Side-chain swaps at the interface of a nanobody with AlgA

The surface covered by the nanobody lay on the alginate biosynthesis protein AlgA from Variovorax, whose sequence here may represent a single domain. It comprised a loop near the start of the chain, strands and connecting loops bearing both charged and nonpolar side chains, and a small helical patch.

Target sequence: MKPGEALSLQYHHKRAEHWVVVQGTAIVQIGDVEHKTLPGEYRYIPLKEKHRLTNIGQDELVLIEVQCGSYLGEDDIVRLVDTYGRV

Starting nanobody: QVQLVESGGGLVQPGGSLRLSCVASGFTSGDYLDNWFRQAPGKEREFVAGVFSDSGRTYYADSVKGRFTVSRDDAKNTVYLQMNSLKPEDTGVYYCKRHYPDSGEELWGQGTQVTVSS

Backbone model:
């Protein structure tokens, strides 16, 4: 992820996620709270919690994601903007 | 179809202020992150500030935090960068960029020159 890029605001029904920043500086939005996250730091993203990753650093953001839950399919995603903006 | 045009650059003394504008022309829809980047001569382009279209949440590079303010005027399709307490190291070409998180698409303006010198 390059500087000034972000993922869509999203959540999952059947999985939680563990995010570990390897390189760069992230803002991790979890619910309505933002967390500045540096290399070696981690965040836990509960089931059904909205979240967004934003790169506010000057370097490429490299992150390790571990998905845990009863279903790990790529179709278990709800994008909040897609819910409203696509109609 | 959307084009970004920056303006408001110029020459200013250290400690001075400038306000940059980025006007988006064309049809605008969806969720996007509008960014300011800058590039000093001989250096790589660096992130300065950003603002989300959906929430208005703002983000700043550490080097400008507390001195620069990014904002939006949705009625004018314009993003502003208020630059206060300018330093010689703020010199460069300032670019507006629009990033669409859902597609990964990005749009760039052509840039406006900011020079901070006595």

All structures and outcomes were computed, and none was measured. Residues are numbered sequentially along each chain, not by an antibody scheme. Target residues are always identified as such, and all others belong to the nanobody. A script made each mutant from the best design so far, and its swaps were carried forward only if it was favored over that design.

(1) The first mutant combined N35T in CDR1 with F52D in CDR2 and was strongly disfavored by the calculation. N35 had hydrogen-bonded to the backbone of target G4, while F52 had rested against target A6, R52 and T54. The mutant could not be placed reliably, so its contacts were unknown. Although aspartate might pair with arginine, it offers little of the ring's nonpolar surface, a plausible cost that could not be separated from that of N35T.

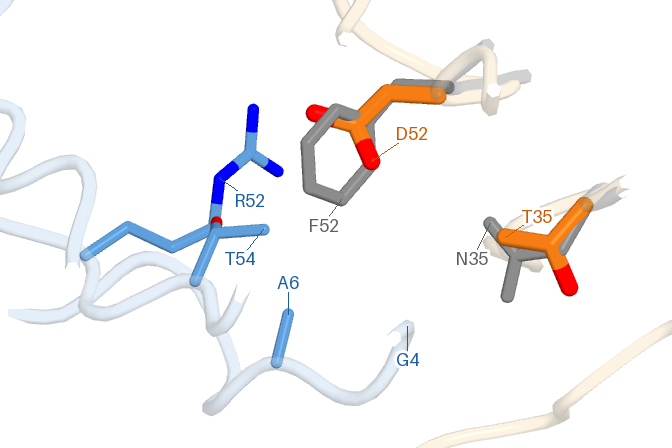
F52D and N35T laid onto the earlier pose near target G4, A6, R52 and T54, with old side chains gray, new ones orange and target residues blue. These views use one predicted model apiece and draw its polar contacts as dashes; a bond that most other predictions lack is treated as absent in the text.

(2) F52E was next paired with D102N in CDR3, and the calculation strongly disfavored the result. No dependable binding pose emerged. Asparagine removed a negative charge that had sat near target D82, which should have eased repulsion. Suspicion therefore fell on position 52, where an acid had again replaced a hydrophobic side chain.

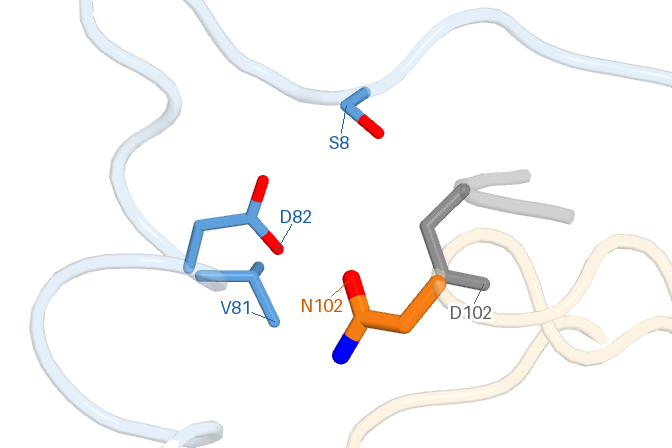
D102N laid onto the earlier pose, with target S8, V81 and D82.

(3) With D31E and P101M, the mutant was neither favored nor disfavored. E31 kept the aspartate's salt bridge to target R52 and contact with target V81, adding hydrogen bonds to target S8 and the backbone of target L9. M101 covered target A6 and L7, as proline had, and reached target S8. The added contacts brought no advantage, perhaps because longer, flexible side chains cost more to hold in place. The starting design was retained.

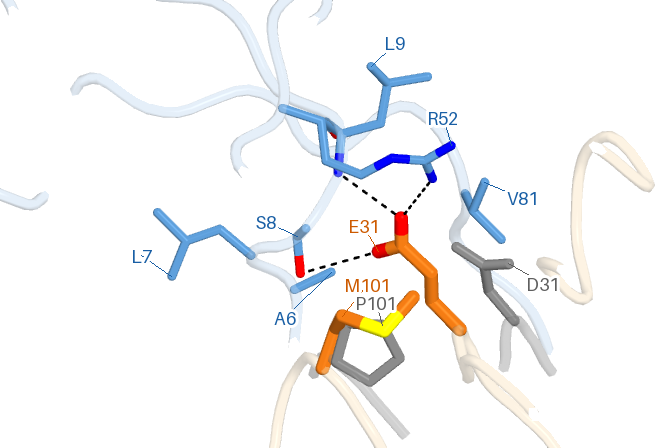
D31E and P101M with target A6 to L9, R52 and V81.

(4) The swaps L33F and D102I were together favored by the calculation. L33 had only grazed the target, whereas the larger phenylalanine settled against target G4 and T54. Isoleucine replaced the like-charge pairing between D102 and target D82 with packing against target R79 and D82. K97 also gained a hydrogen bond to the backbone of target G4. Better filling and reduced repulsion may both have contributed, and both swaps were carried forward.

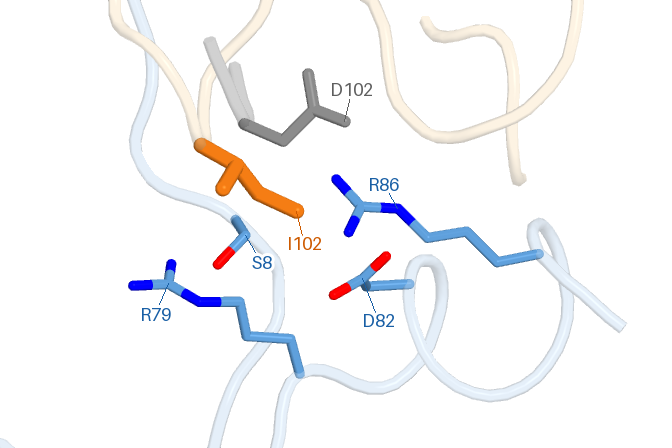
D102I with target S8, R79, D82 and R86.

(5) Introducing H99F and P101L into CDR3 left the mutant about level with the best design so far. H99 had lain against target E5 and hydrogen-bonded to the backbone of target A6; phenylalanine touched both residues but could not form that bond. L101 covered target A6 to S8, just as proline did in this background. Packing by a neutral ring may have offset the lost bond. Neither swap was kept.

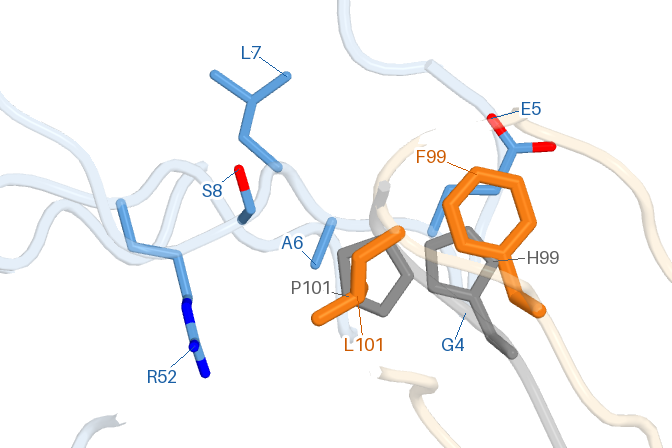
P101L and H99F with target G4 to S8 and R52.

(6) A mutant carrying D54L in CDR2 and H99R was disfavored by the calculation. Position 54 gave up its salt bridge to target R52 and contact with target V81, meeting target D82 instead. R99 formed a salt bridge with target E5 but lost the histidine's bond to the target backbone, while N35 and F37 ceased to pack against target G4. The new charge pair apparently did not make up for these losses.

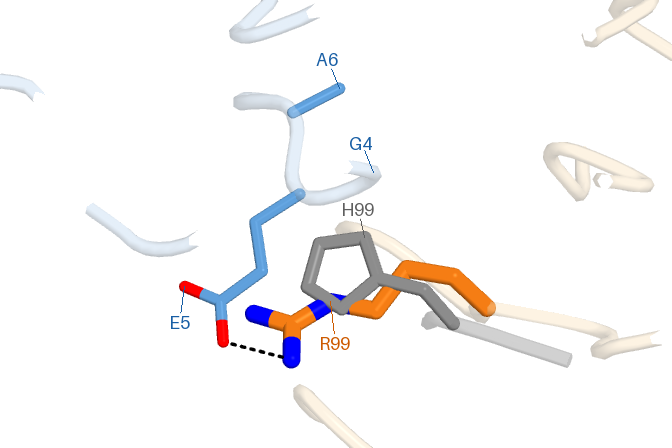
H99R with target G4, E5 and A6.

(7) G30S together with H99E was strongly disfavored, and no trustworthy pose was obtained. G30 had made only glancing contact with target V81 and G85. Glutamate at position 99 would have put a negative charge beside target E5, a likely source of repulsion, although replacing glycine could also have restricted the shape of CDR1.

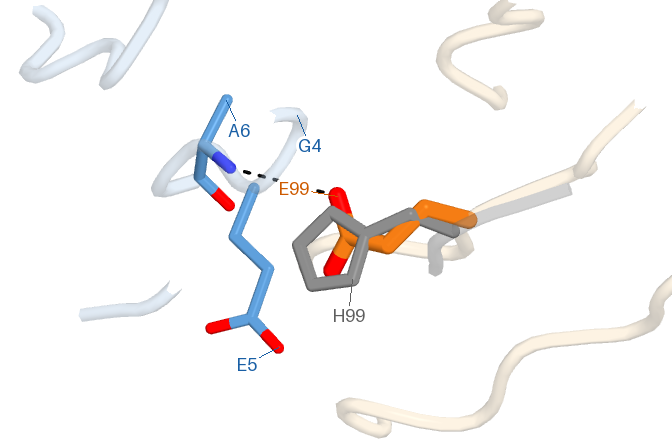
H99E with target G4, E5 and A6.

(8) When S29Y and N35M were made in CDR1, the calculation strongly disfavored the mutant. Its position on the target was uncertain. S29 had merely brushed target G85, whereas N35 had sat against target G4. Because glycine lets a partner approach the backbone closely, a longer methionine may have fitted poorly there, but the bulky tyrosine could not be excluded as a cause.

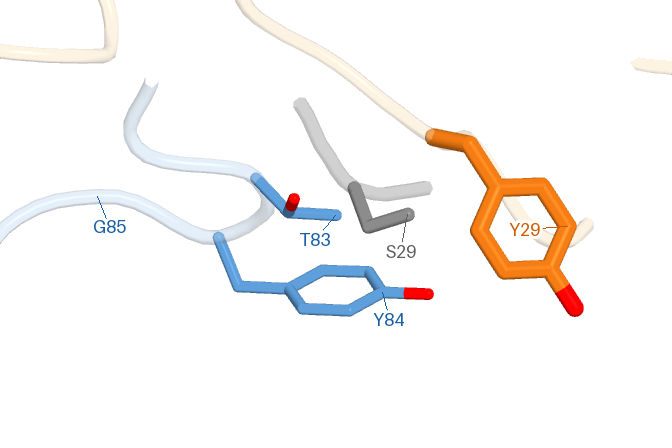
S29Y with target T83, Y84 and G85.

(9) The pair S29D and H99K was strongly disfavored by the calculation, leaving no reliable complex to inspect. Lysine might have been expected to complement target E5, against which histidine had packed. Yet mutants with either charge at position 99 had now lost ground, while the one with phenylalanine had not. This suggested that a ring suited the site better than a charge, although each case included a second swap.

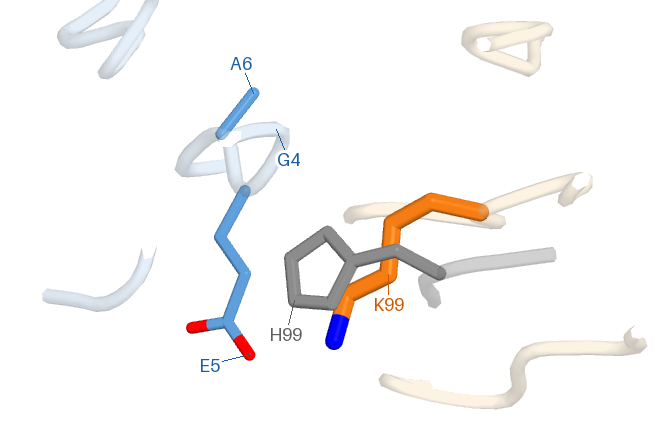
H99K with target G4, E5 and A6.

(10) Combining N35S with K97R gave a disfavored mutant. The shorter serine lost the asparagine's contact with target G4 and found no lasting replacement. K97 had hydrogen-bonded to the backbone of target P3 and G4; arginine kept only the latter bond and added a salt bridge to target E5. As in mutant 6, pairing with this glutamate seemed a poor exchange for a close fit along the target's loop.

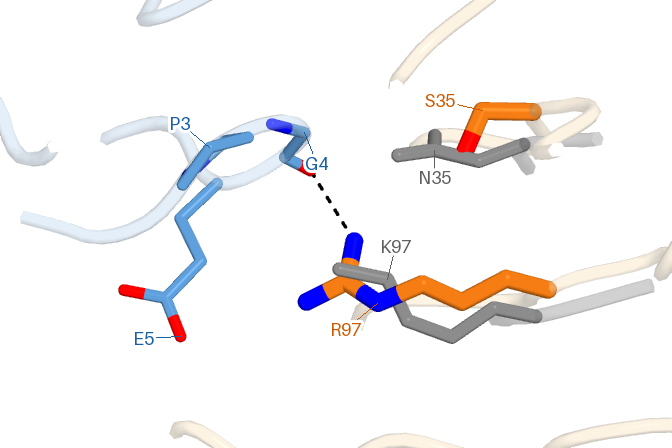
K97R and N35S with target P3, G4 and E5.

(11) S29I was introduced with the reversion F33L, and the calculation disfavored them. Position 29 stayed peripheral, skimming target R86 instead of target G85. Leucine reduced the ring's packing against target G4 and T54 to a light touch, F37 lost contact with target G4, and K97 lost its bond to target P3. These changes supported a role for F33 in the gain of mutant 4, without isolating it.

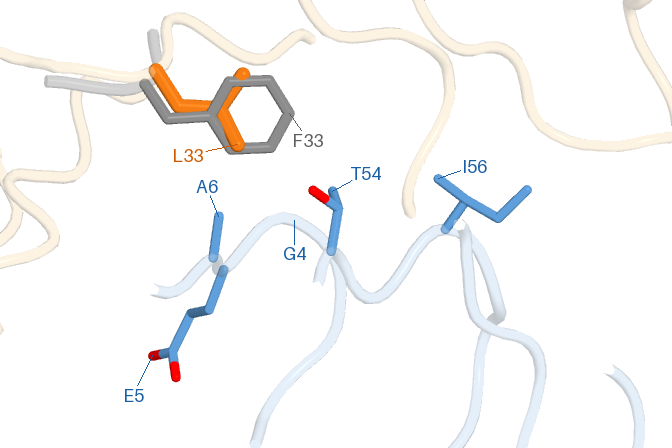
F33L with target G4 to A6, T54 and I56.

(12) The mutant with F52L and P101T was favored by the calculation. Leucine kept contact with target R52 but gave up target A6 and T54, while threonine covered target A6 to S8 as proline had. Meanwhile F33 extended its packing to target E5, A6 and I56. A smaller but still hydrophobic residue at position 52 may have given that ring room to settle, though the share due to each swap was unknown. Both were carried forward.

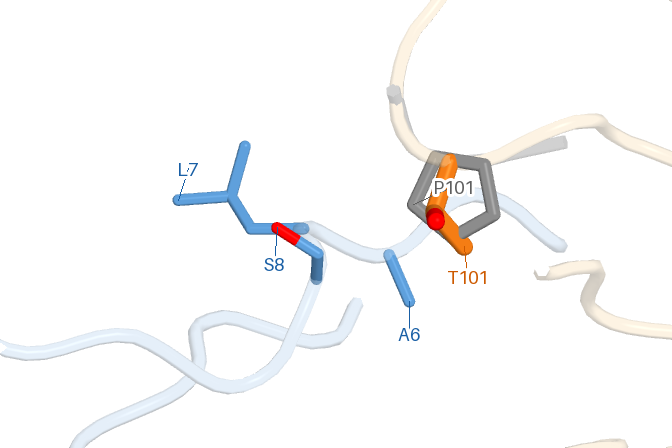
P101T with target A6, L7 and S8.

(13) Y59V and T101R, made together, were strongly disfavored and yielded no credible pose. Y59 had hydrogen-bonded to target E34 and lain against target E34 and I56, and valine has neither the hydroxyl nor the reach of tyrosine. Arginine also brought a long, charged side chain to target A6 to S8, an uncharged stretch that had accepted several neutral partners. Either change could have been responsible.

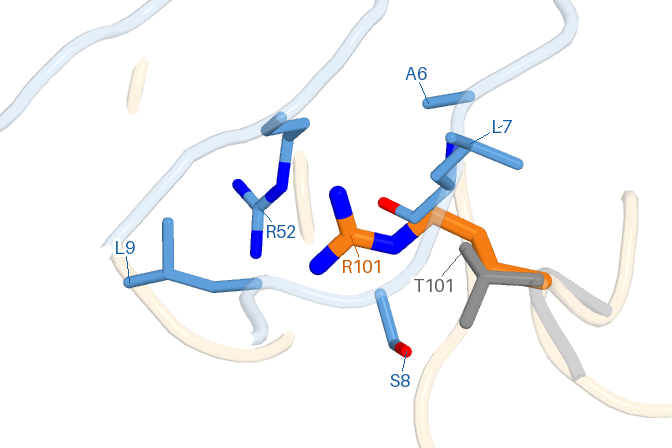
T101R laid onto the earlier pose, with target A6 to L9 and R52.

(14) The aromatic swaps D31W and D54Y were strongly disfavored by the calculation. D31 had touched target V81, and D54 had formed a salt bridge with target R52. The mutant had no well-defined placement, but its large rings may have crowded this region while removing the acids able to balance the target's arginine.

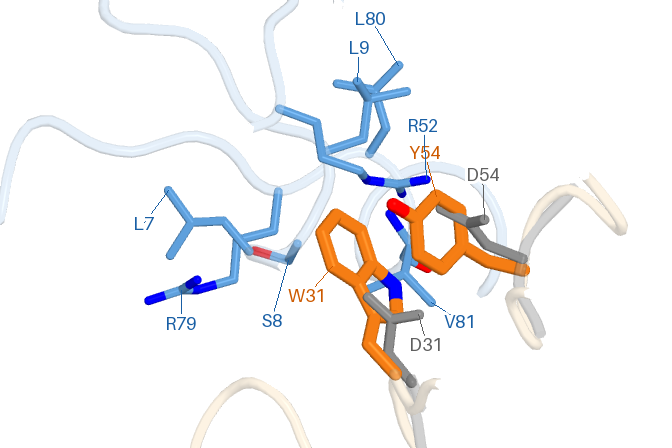
D54Y and D31W laid onto the earlier pose, with target L7 to L9, R52 and R79 to V81.

(15) D54L was paired with Y100D in CDR3, and the calculation favored the combination. Leucine exchanged the salt bridge to target R52 for hydrophobic packing against target L9 and V81. D31 took up that salt bridge and bonded to the backbone of target L9, while T101 gained a backbone-to-backbone hydrogen bond with target S8. Position 100 made no persistent contact before or after, so the contacts did not explain any effect of Y100D. The contrast with mutant 6 suggested that the value of D54L depended on the swaps around it. Both swaps were kept.

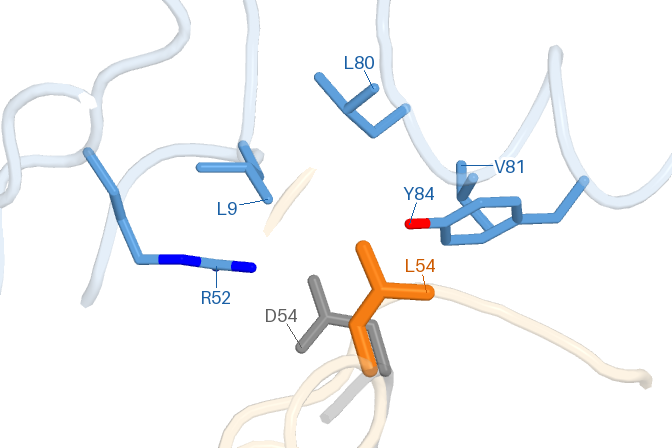
D54L with target L9, R52, L80, V81 and Y84.

(16) L54T with Y59F was disfavored relative to the best design so far. Threonine lost the leucine's packing against target L9 and V81, scarcely reaching target R52 and V81. F59 lay against target I27, T54 and I56 but, lacking a hydroxyl, lost the hydrogen bond to target E34. The bonds from D31 and R57 to the backbone of target L9 and D32, respectively, also disappeared. Both swaps plausibly contributed, and neither was retained.

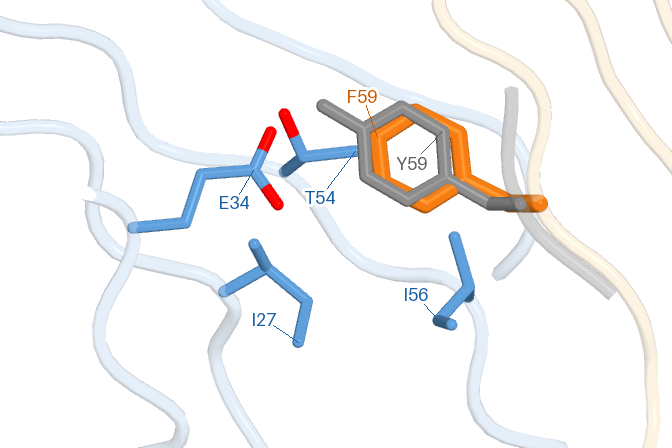
Y59F with target I27, E34, T54 and I56.

The best design overall was mutant 15, which carried L33F, F52L, D54L, Y100D, P101T and D102I. It was strongly favored over the starting nanobody, and its interface was predicted with confidence.

Final nanobody: QVQLVESGGGLVQPGGSLRLSCVASGFTSGDYFDNWFRQAPGKEREFVAGVLSLSGRTYYADSVKGRFTVSRDDAKNTVYLQMNSLKPEDTGVYYCKRHDTISGEELWGQGTQVTVSS

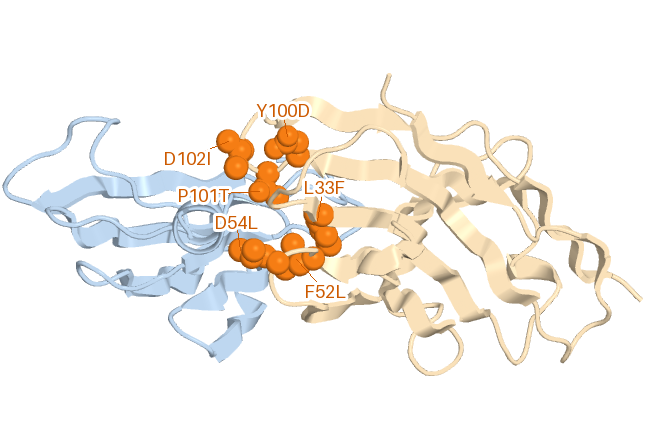
The final complex, with the target pale blue, the nanobody pale orange and side chains that differ from the start as orange spheres.

Overall, the predictions favored a binder that followed the backbone of target P3 to L9 closely. D31, N35, K97, H99 and T101 supplied hydrogen bonds along it, an aromatic F33 spanned this loop and target T54 and I56, and framework F37 and F47 added packing. Medium-sized hydrophobic side chains suited positions 52, 54 and 102, with an acid at 31 to pair with target R52. Tyrosine at 59 and arginine at 57 engaged target E34. Position 99 appeared to need a ring, and position 101 an uncharged residue.

Because swaps came in pairs, the features to avoid remained inferences. The predictions went against mutants with an acid at 52, a charge at 99, arginine at 101, large aromatics at both 31 and 54, or replacements of F33, N35 or Y59. On this surface, they favored close nonpolar packing and preserved backbone hydrogen bonds over additional salt bridges.